The target is the transcriptional repressor NrdR from Nitrosomonadales.

Target sequence: MKCPFCGTDDTQVVDSRVNDEGNSIRRRRRCSECDKRFTTYESVELTLPQVVKQNGKREDFSRNKLHQSLSRALHKRPVPVEYIDQAIERIIQKVLAYGEKEITARELGEKTMKL

Starting minibinder: GFSALTRFIVLFLSAPSEEIQEFIREFIEHGSPPVKRFAYLFYNILFYQFDDDEEGLDEALEELDEVLDEAFDDEEEEEAFEAFLAEVDAIINQ

Structure prediction before any mutation:
Amino acid sequence: MKCPFCGTDDTQVVDSRVNDEGNSIRRRRRCSECDKRFTTYESVELTLPQVVKQNGKREDFSRNKLHQSLSRALHKRPVPVEYIDQAIERIIQKVLAYGEKEITARELGEKTMKL
Amino acid sequence: GFSALTRFIVLFLSAPSEEIQEFIREFIEHGSPPVKRFAYLFYNILFYQFDDDEEGLDEALEELDEVLDEAFDDEEEEEAFEAFLAEVDAIINQ
């Protein structure tokens, strides 16, 4: 990792600790050229799965399609936008918890809207 | 405020805790056929939207409108929703 002070590539990890939640690694680093210290954080990157349609085609998970689904379902009802946004975030969390790289359109409906 | 129907829809979509989700499930299971159909239609709408099945989506959206009009235009159904919502409010405010 490059030193943020002098730009050299020669930096060393001198300490690593996992945070209390277990979801981030704090690394203390020292530059060999300028002798300055700095801290970096490493965490898990979570990505939404691709959606597999019945015809076998794949597409990226579209937050816009989710918004369109709820907006069209509720267009005649006075549901405040903040509640639609909350529902979207709940559905996104369930999709992320599924934990696979792909989800079928049928599985998406089943895992997010079935009670 | 909003109608009992609107408040129920909001609660169904947001479902803030597993306890509230259980209360919603029990209410739907003991509800009229239109109420039971309501939850299944949201599943279908998401499925058709992500499958790009516009014909299925249009049919599900039309049926949802009919179900919502039928289930929630009845005065007895309105009273049942008000009672359910009052129970949920008591839980949330404790």

Every structure here is predicted, and every judgment of binding is inferred from those structures, not measured.

## Variant 1

The binder's helix 3 takes Y43Q and L46V, and the calculation favors the pair. Gln43 gives up tyrosine's hydrogen bond to target Arg106 but adds contact with Met113. Val46 trades target Leu66 and Met113 for Gly109 and Thr112, keeping Leu108. Smaller side chains may seat the binder better, since its helix 1 also gains packing. This becomes the reference, the design that the next swaps build on.

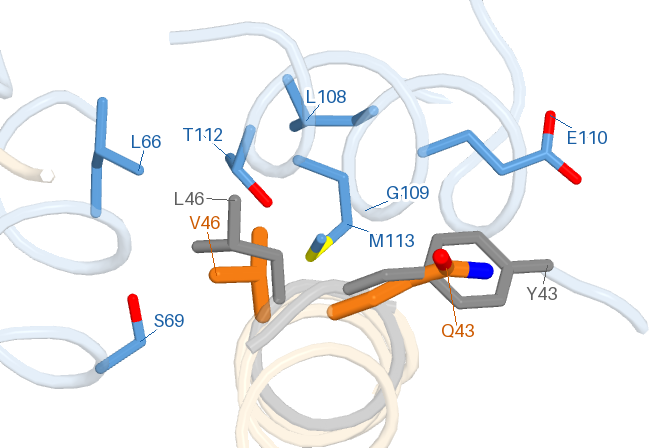
L46V and Y43Q near target Leu108, Gly109 and Met113, with old side chains gray, new ones orange and target residues blue. The close-ups each come from a single predicted structure, whose polar contacts are dashed; the description keeps to bonds found in a majority of the models.

## Variant 2

V10Q, Q21R, Y40T and F47W together leave the prediction about level, so the reference stays. In helix 3, Trp47 keeps target Ala105 and Arg106 but loses Gln54, and position 40 remains without steady contact. Gln10 meets target Tyr83 as valine did, while Arg21 puts a positive charge near target Arg90.

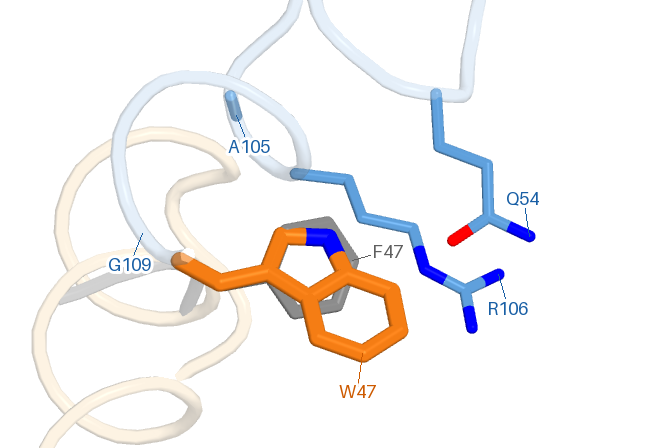
F47W beside target Gln54, Ala105 and Arg106.

## Variant 3

Q43H with D65E is disfavored and set aside. His43 keeps glutamine's partners, and Glu65 in helix 4 even adds a salt bridge to target Arg77. These local contacts do not explain the result, though helix 1 loses packing on target Leu74, Val79 and Tyr83.

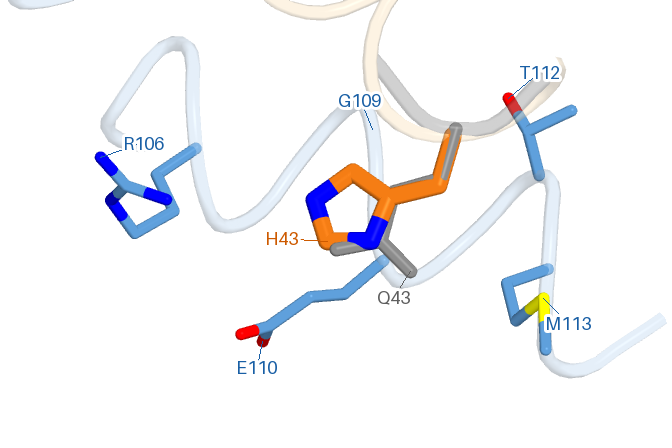
Q43H beside target Gly109, Glu110 and Met113.

## Variant 4

With S14E and F47Q, the calculation shows no preference, and the reference holds. Glu14 in helix 1 settles against target Tyr83 and makes a backbone hydrogen bond to Arg90, both of which serine only grazed. Gln47 still reaches target Ala105 and Arg106, suggesting that a ring is optional there.

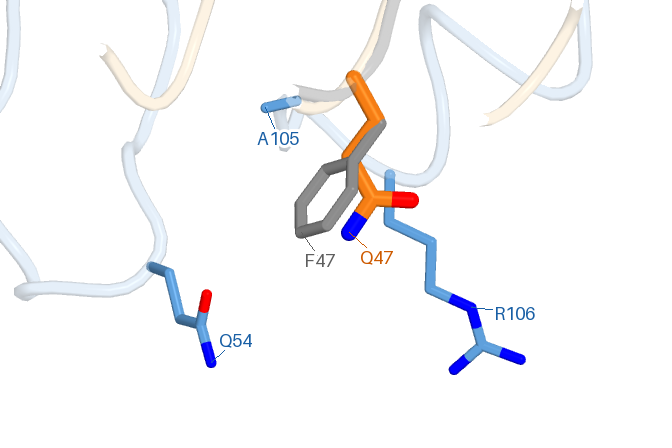
F47Q near target Gln54, Ala105 and Arg106.

## Variant 5

R25Q and L61I are favored, giving a new reference. In helix 2, Arg25 had no steady partner, whereas Gln25 hydrogen-bonds to the backbone of target Met113. Ile61 in helix 4 keeps target Arg72 but leaves Ala73, and binder Asp65 gains a hydrogen bond to target His75 and a salt bridge to Arg77. The new polar contacts may account for the gain.

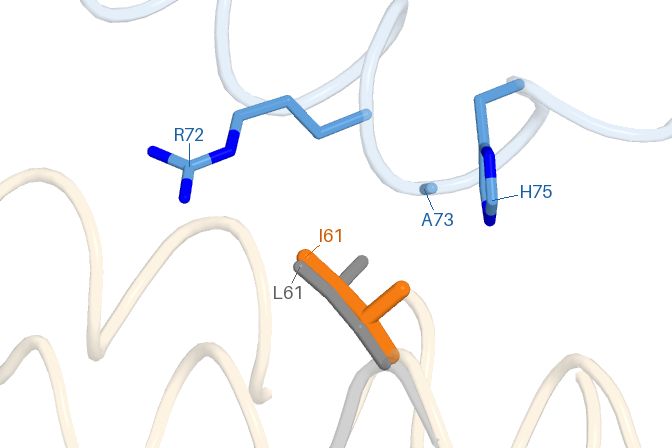
L61I near target Arg72, Ala73 and His75.

## Variant 6

The calculation disfavors S14Q, D52H, E54Q and D69L as a group, and none is kept. In the loop after helix 3, His52 replaces salt bridges to target Lys53 and Lys65 with hydrogen bonds to Glu59 and Lys65. Gln54 and Leu69 in helix 4 give up bridges to target Arg72 and Arg77. Removing acids from this basic face probably outweighs the hydrogen bond from Gln14 to target Tyr83.

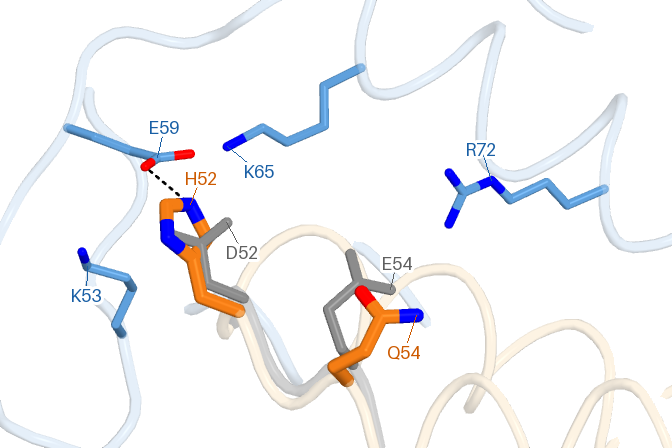
D52H and E54Q among target Lys53, Glu59, Lys65 and Arg72.

## Variant 7

F12Y and D65N are jointly disfavored, leaving the reference in place. Tyr12 in helix 1 adds a hydrogen bond to the backbone of target Met113. Neutral Asn65 hydrogen-bonds to target Arg77 but loses aspartate's salt bridge and its contacts with His75 and Lys76. Helix 1 also sheds packing on target Leu74 and Tyr83.

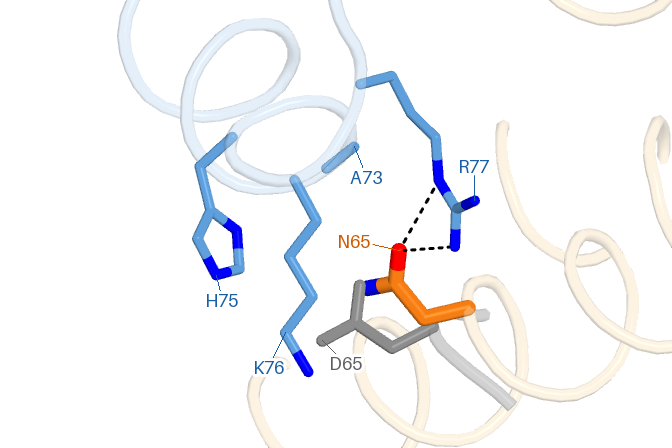
D65N beside target His75, Lys76 and Arg77.

## Variant 8

Pairing D65N with L68M in helix 4 is disfavored, and both are dropped. Met68 lies against target Arg77 as leucine did, while Asn65 again lacks the salt bridge and the His75 contact. Aspartate seems to suit this target loop, though charge alone may not be the reason, since the Glu65 variant is also disfavored.

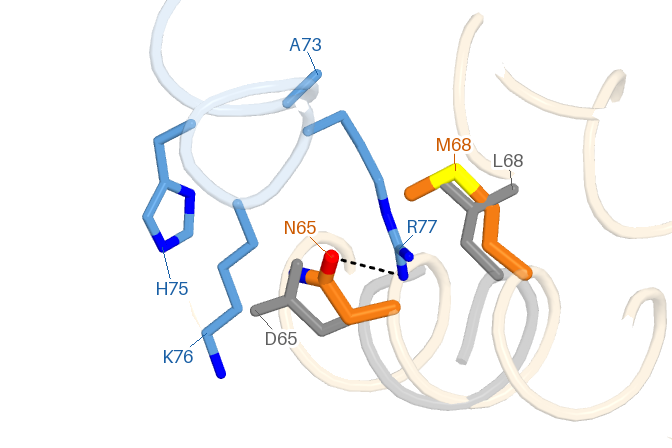
D65N and L68M beside target Lys76 and Arg77.

## Variant 9

N44L and F47G, both in helix 3, make little computed difference, so the reference is unchanged. Leu44 has no steady partner where asparagine brushed target Arg106. Gly47 gives up the ring's packing on target Gln54, Ala105 and Arg106, which implies that this packing contributes little.

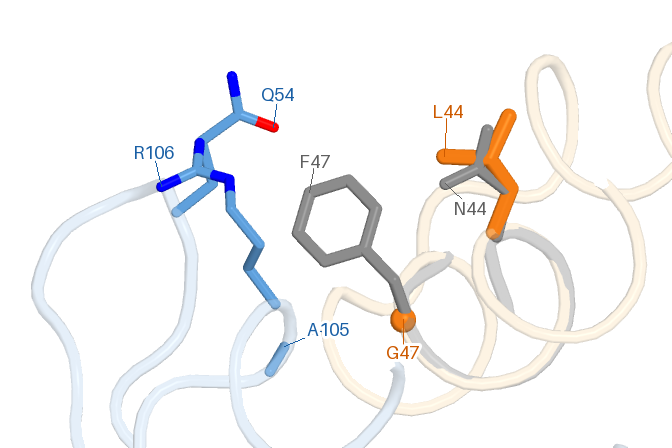
F47G and N44L near target Gln54, Ala105 and Arg106.

## Variant 10

V10Q, F42M, I61L and F72E are favored by the calculation and form the new reference. Glu72 in helix 4 makes a salt bridge to target Arg77 where phenylalanine had no steady contact. Gln10 hydrogen-bonds to the backbone of target Pro78. Flexible Met42 in helix 3 exchanges target Leu70 and Leu74 for Met113, and the restored Leu61 regains Ala73. No swap can be credited alone, and V10Q was also part of a neutral variant.

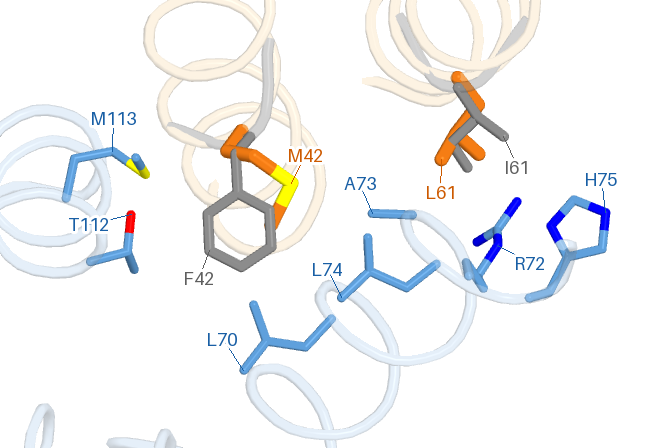
F42M and I61L near target Arg72, Ala73 and Met113.

## Variant 11

F38V plus E54A is strongly disfavored and is not carried forward. Val38 in helix 3 no longer reaches target Met113, and helix 1 loses contacts with target Leu74, Arg77 and Pro78. Glu54 had only skimmed target Arg72, so the missing ring is the likelier cause.

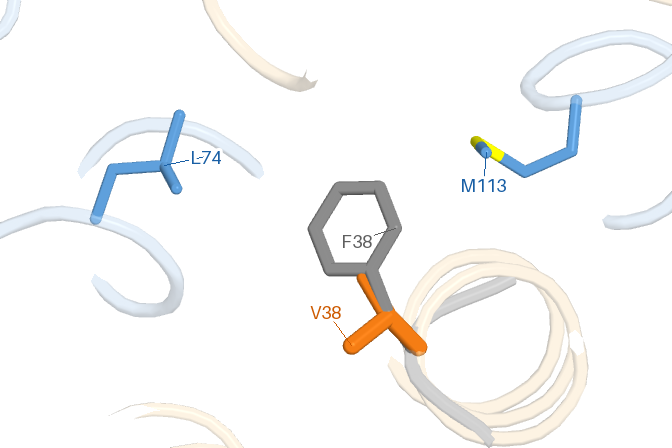
F38V near target Leu74 and Met113.

## Variant 12

The calculation heavily disfavors Q21F, I45R, F50E and L57Q, and the reference stands. No reliable complex is predicted, so only the old contacts offer clues. Phe50 in helix 3 sat among target Val51, Leu66 and Leu108, and Ile45 against Ser69 and Ala73. Charges probably fit these spots poorly. Gln21 and Leu57 had rested on target Leu115 and Arg72, respectively.

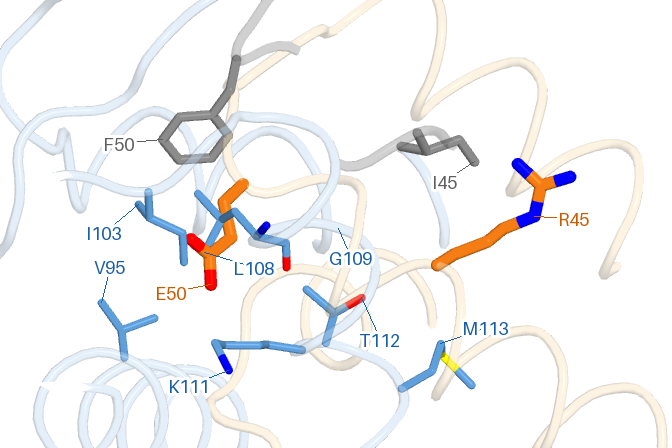
F50E and I45R in an overlay with target Leu108, Gly109 and Met113.

## Variant 13

I45L with L64E is sharply disfavored and discarded. The binder finds no dependable placement. Both original residues touched target Ala73, so a carboxylate at 64 in helix 4 may disrupt a nonpolar patch. The changed branching at 45 could also matter.

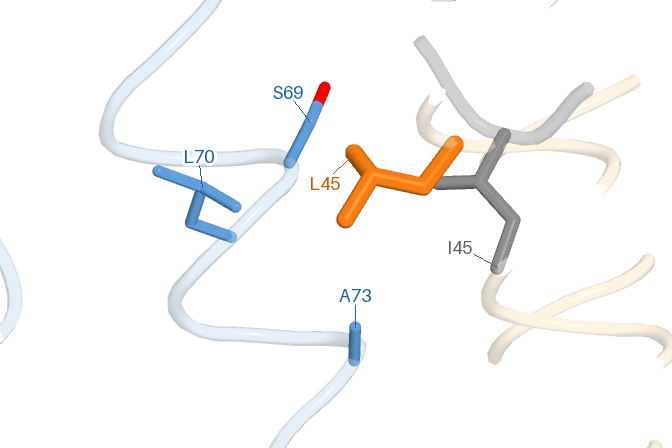
I45L near target Ser69, Leu70 and Ala73.

## Variant 14

D51Y and L68T are disfavored by a wide margin, so neither stays. Tyr51, at the end of helix 3, loses aspartate's hydrogen bond to the backbone of target Gln54, and the shorter Thr68 leaves target Arg77. The binder shifts position, perhaps because it loses its hold at separate sites.

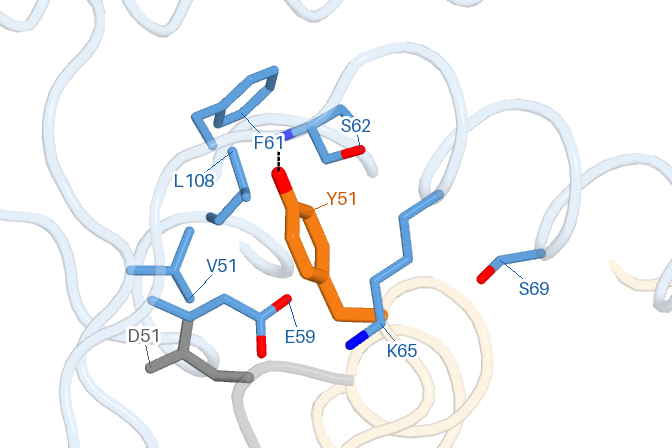
D51Y in an overlay with target Val51, Glu59 and Lys65.

## Variant 15

L13Y and A15E are neither favored nor disfavored, and the reference remains. Tyr13 in helix 1 keeps target Leu74 and Ala87, though not Val79, Tyr83 or the backbone bond to Arg90. Glu15, in the following loop, only brushes target Gln86 and Arg90. A ring appears tolerable at 13.

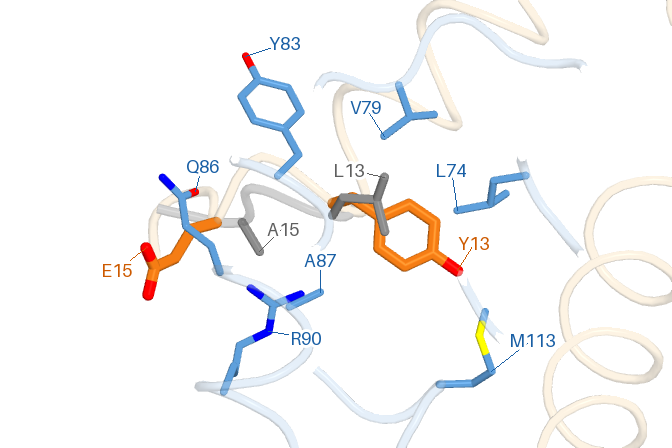
L13Y and A15E near target Leu74, Ala87 and Arg90.

## Variant 16

L13E, A39L, I45G and Q49T are strongly disfavored and left behind. No convincing pose emerges. Glu13 would bring charge to the nonpolar patch around target Leu74 and Val79. In helix 3, Gly45 removes packing on target Ser69 and Ala73, Leu39 may crowd Met113, and Thr49 shortens the side chain that met Lys65. Any of these could be responsible.

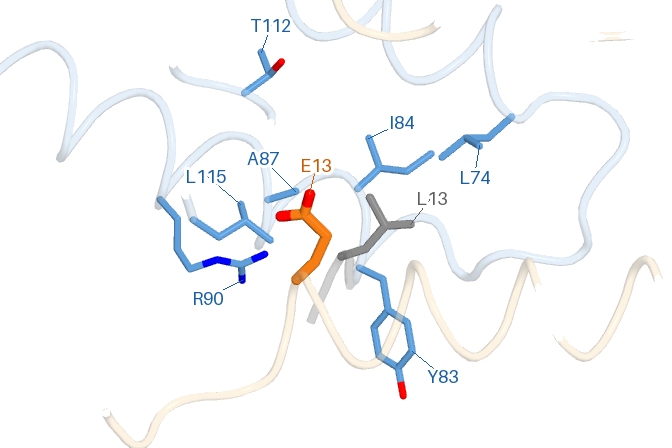
L13E in an overlay with target Leu74, Tyr83 and Ala87.

## What the predictions favor

Variant 10 is the best design, strongly favored over the start and with a confidently predicted interface. It carries V10Q, R25Q, F42M, Y43Q, L46V and F72E.

Final sequence: GFSALTRFIQLFLSAPSEEIQEFIQEFIEHGSPPVKRFAYLMQNIVFYQFDDDEEGLDEALEELDEVLDEAEDDEEEEEAFEAFLAEVDAIINQ

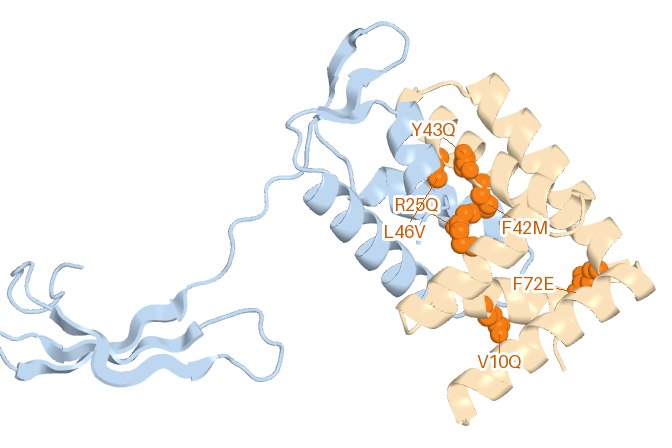
The final complex, with the target pale blue, the binder pale orange and side chains that differ from the start as orange spheres.

The predictions favor a nonpolar center, although every variant combines swaps, so the role of each position is inferred. Binder Phe50 fills the patch at target Val51, Leu66 and Leu108, with a compact Val46 nearby. Binder Ile45, Leu61 and Leu64 cover target Ala73, while Phe38, Met42 and the polar Gln43 meet Met113. Position 13 suits leucine or tyrosine against target Leu74 and Ala87.

Around this center, the calculation prefers acids facing the target's basic residues: binder Asp52 at Lys53 and Lys65, Asp65 at Lys76, and Asp69 and Glu72 at Arg77. Binder Gln10 and Asp51 add hydrogen bonds to the target's backbone, and position 47 tolerates very different side chains.

The changes to avoid are those found in disfavored variants: charge at binder positions 13, 45, 50 or 64, smaller residues at 38 or 68, replacement of Ile45, Asp51 or Asp65, and removal of several acids at once.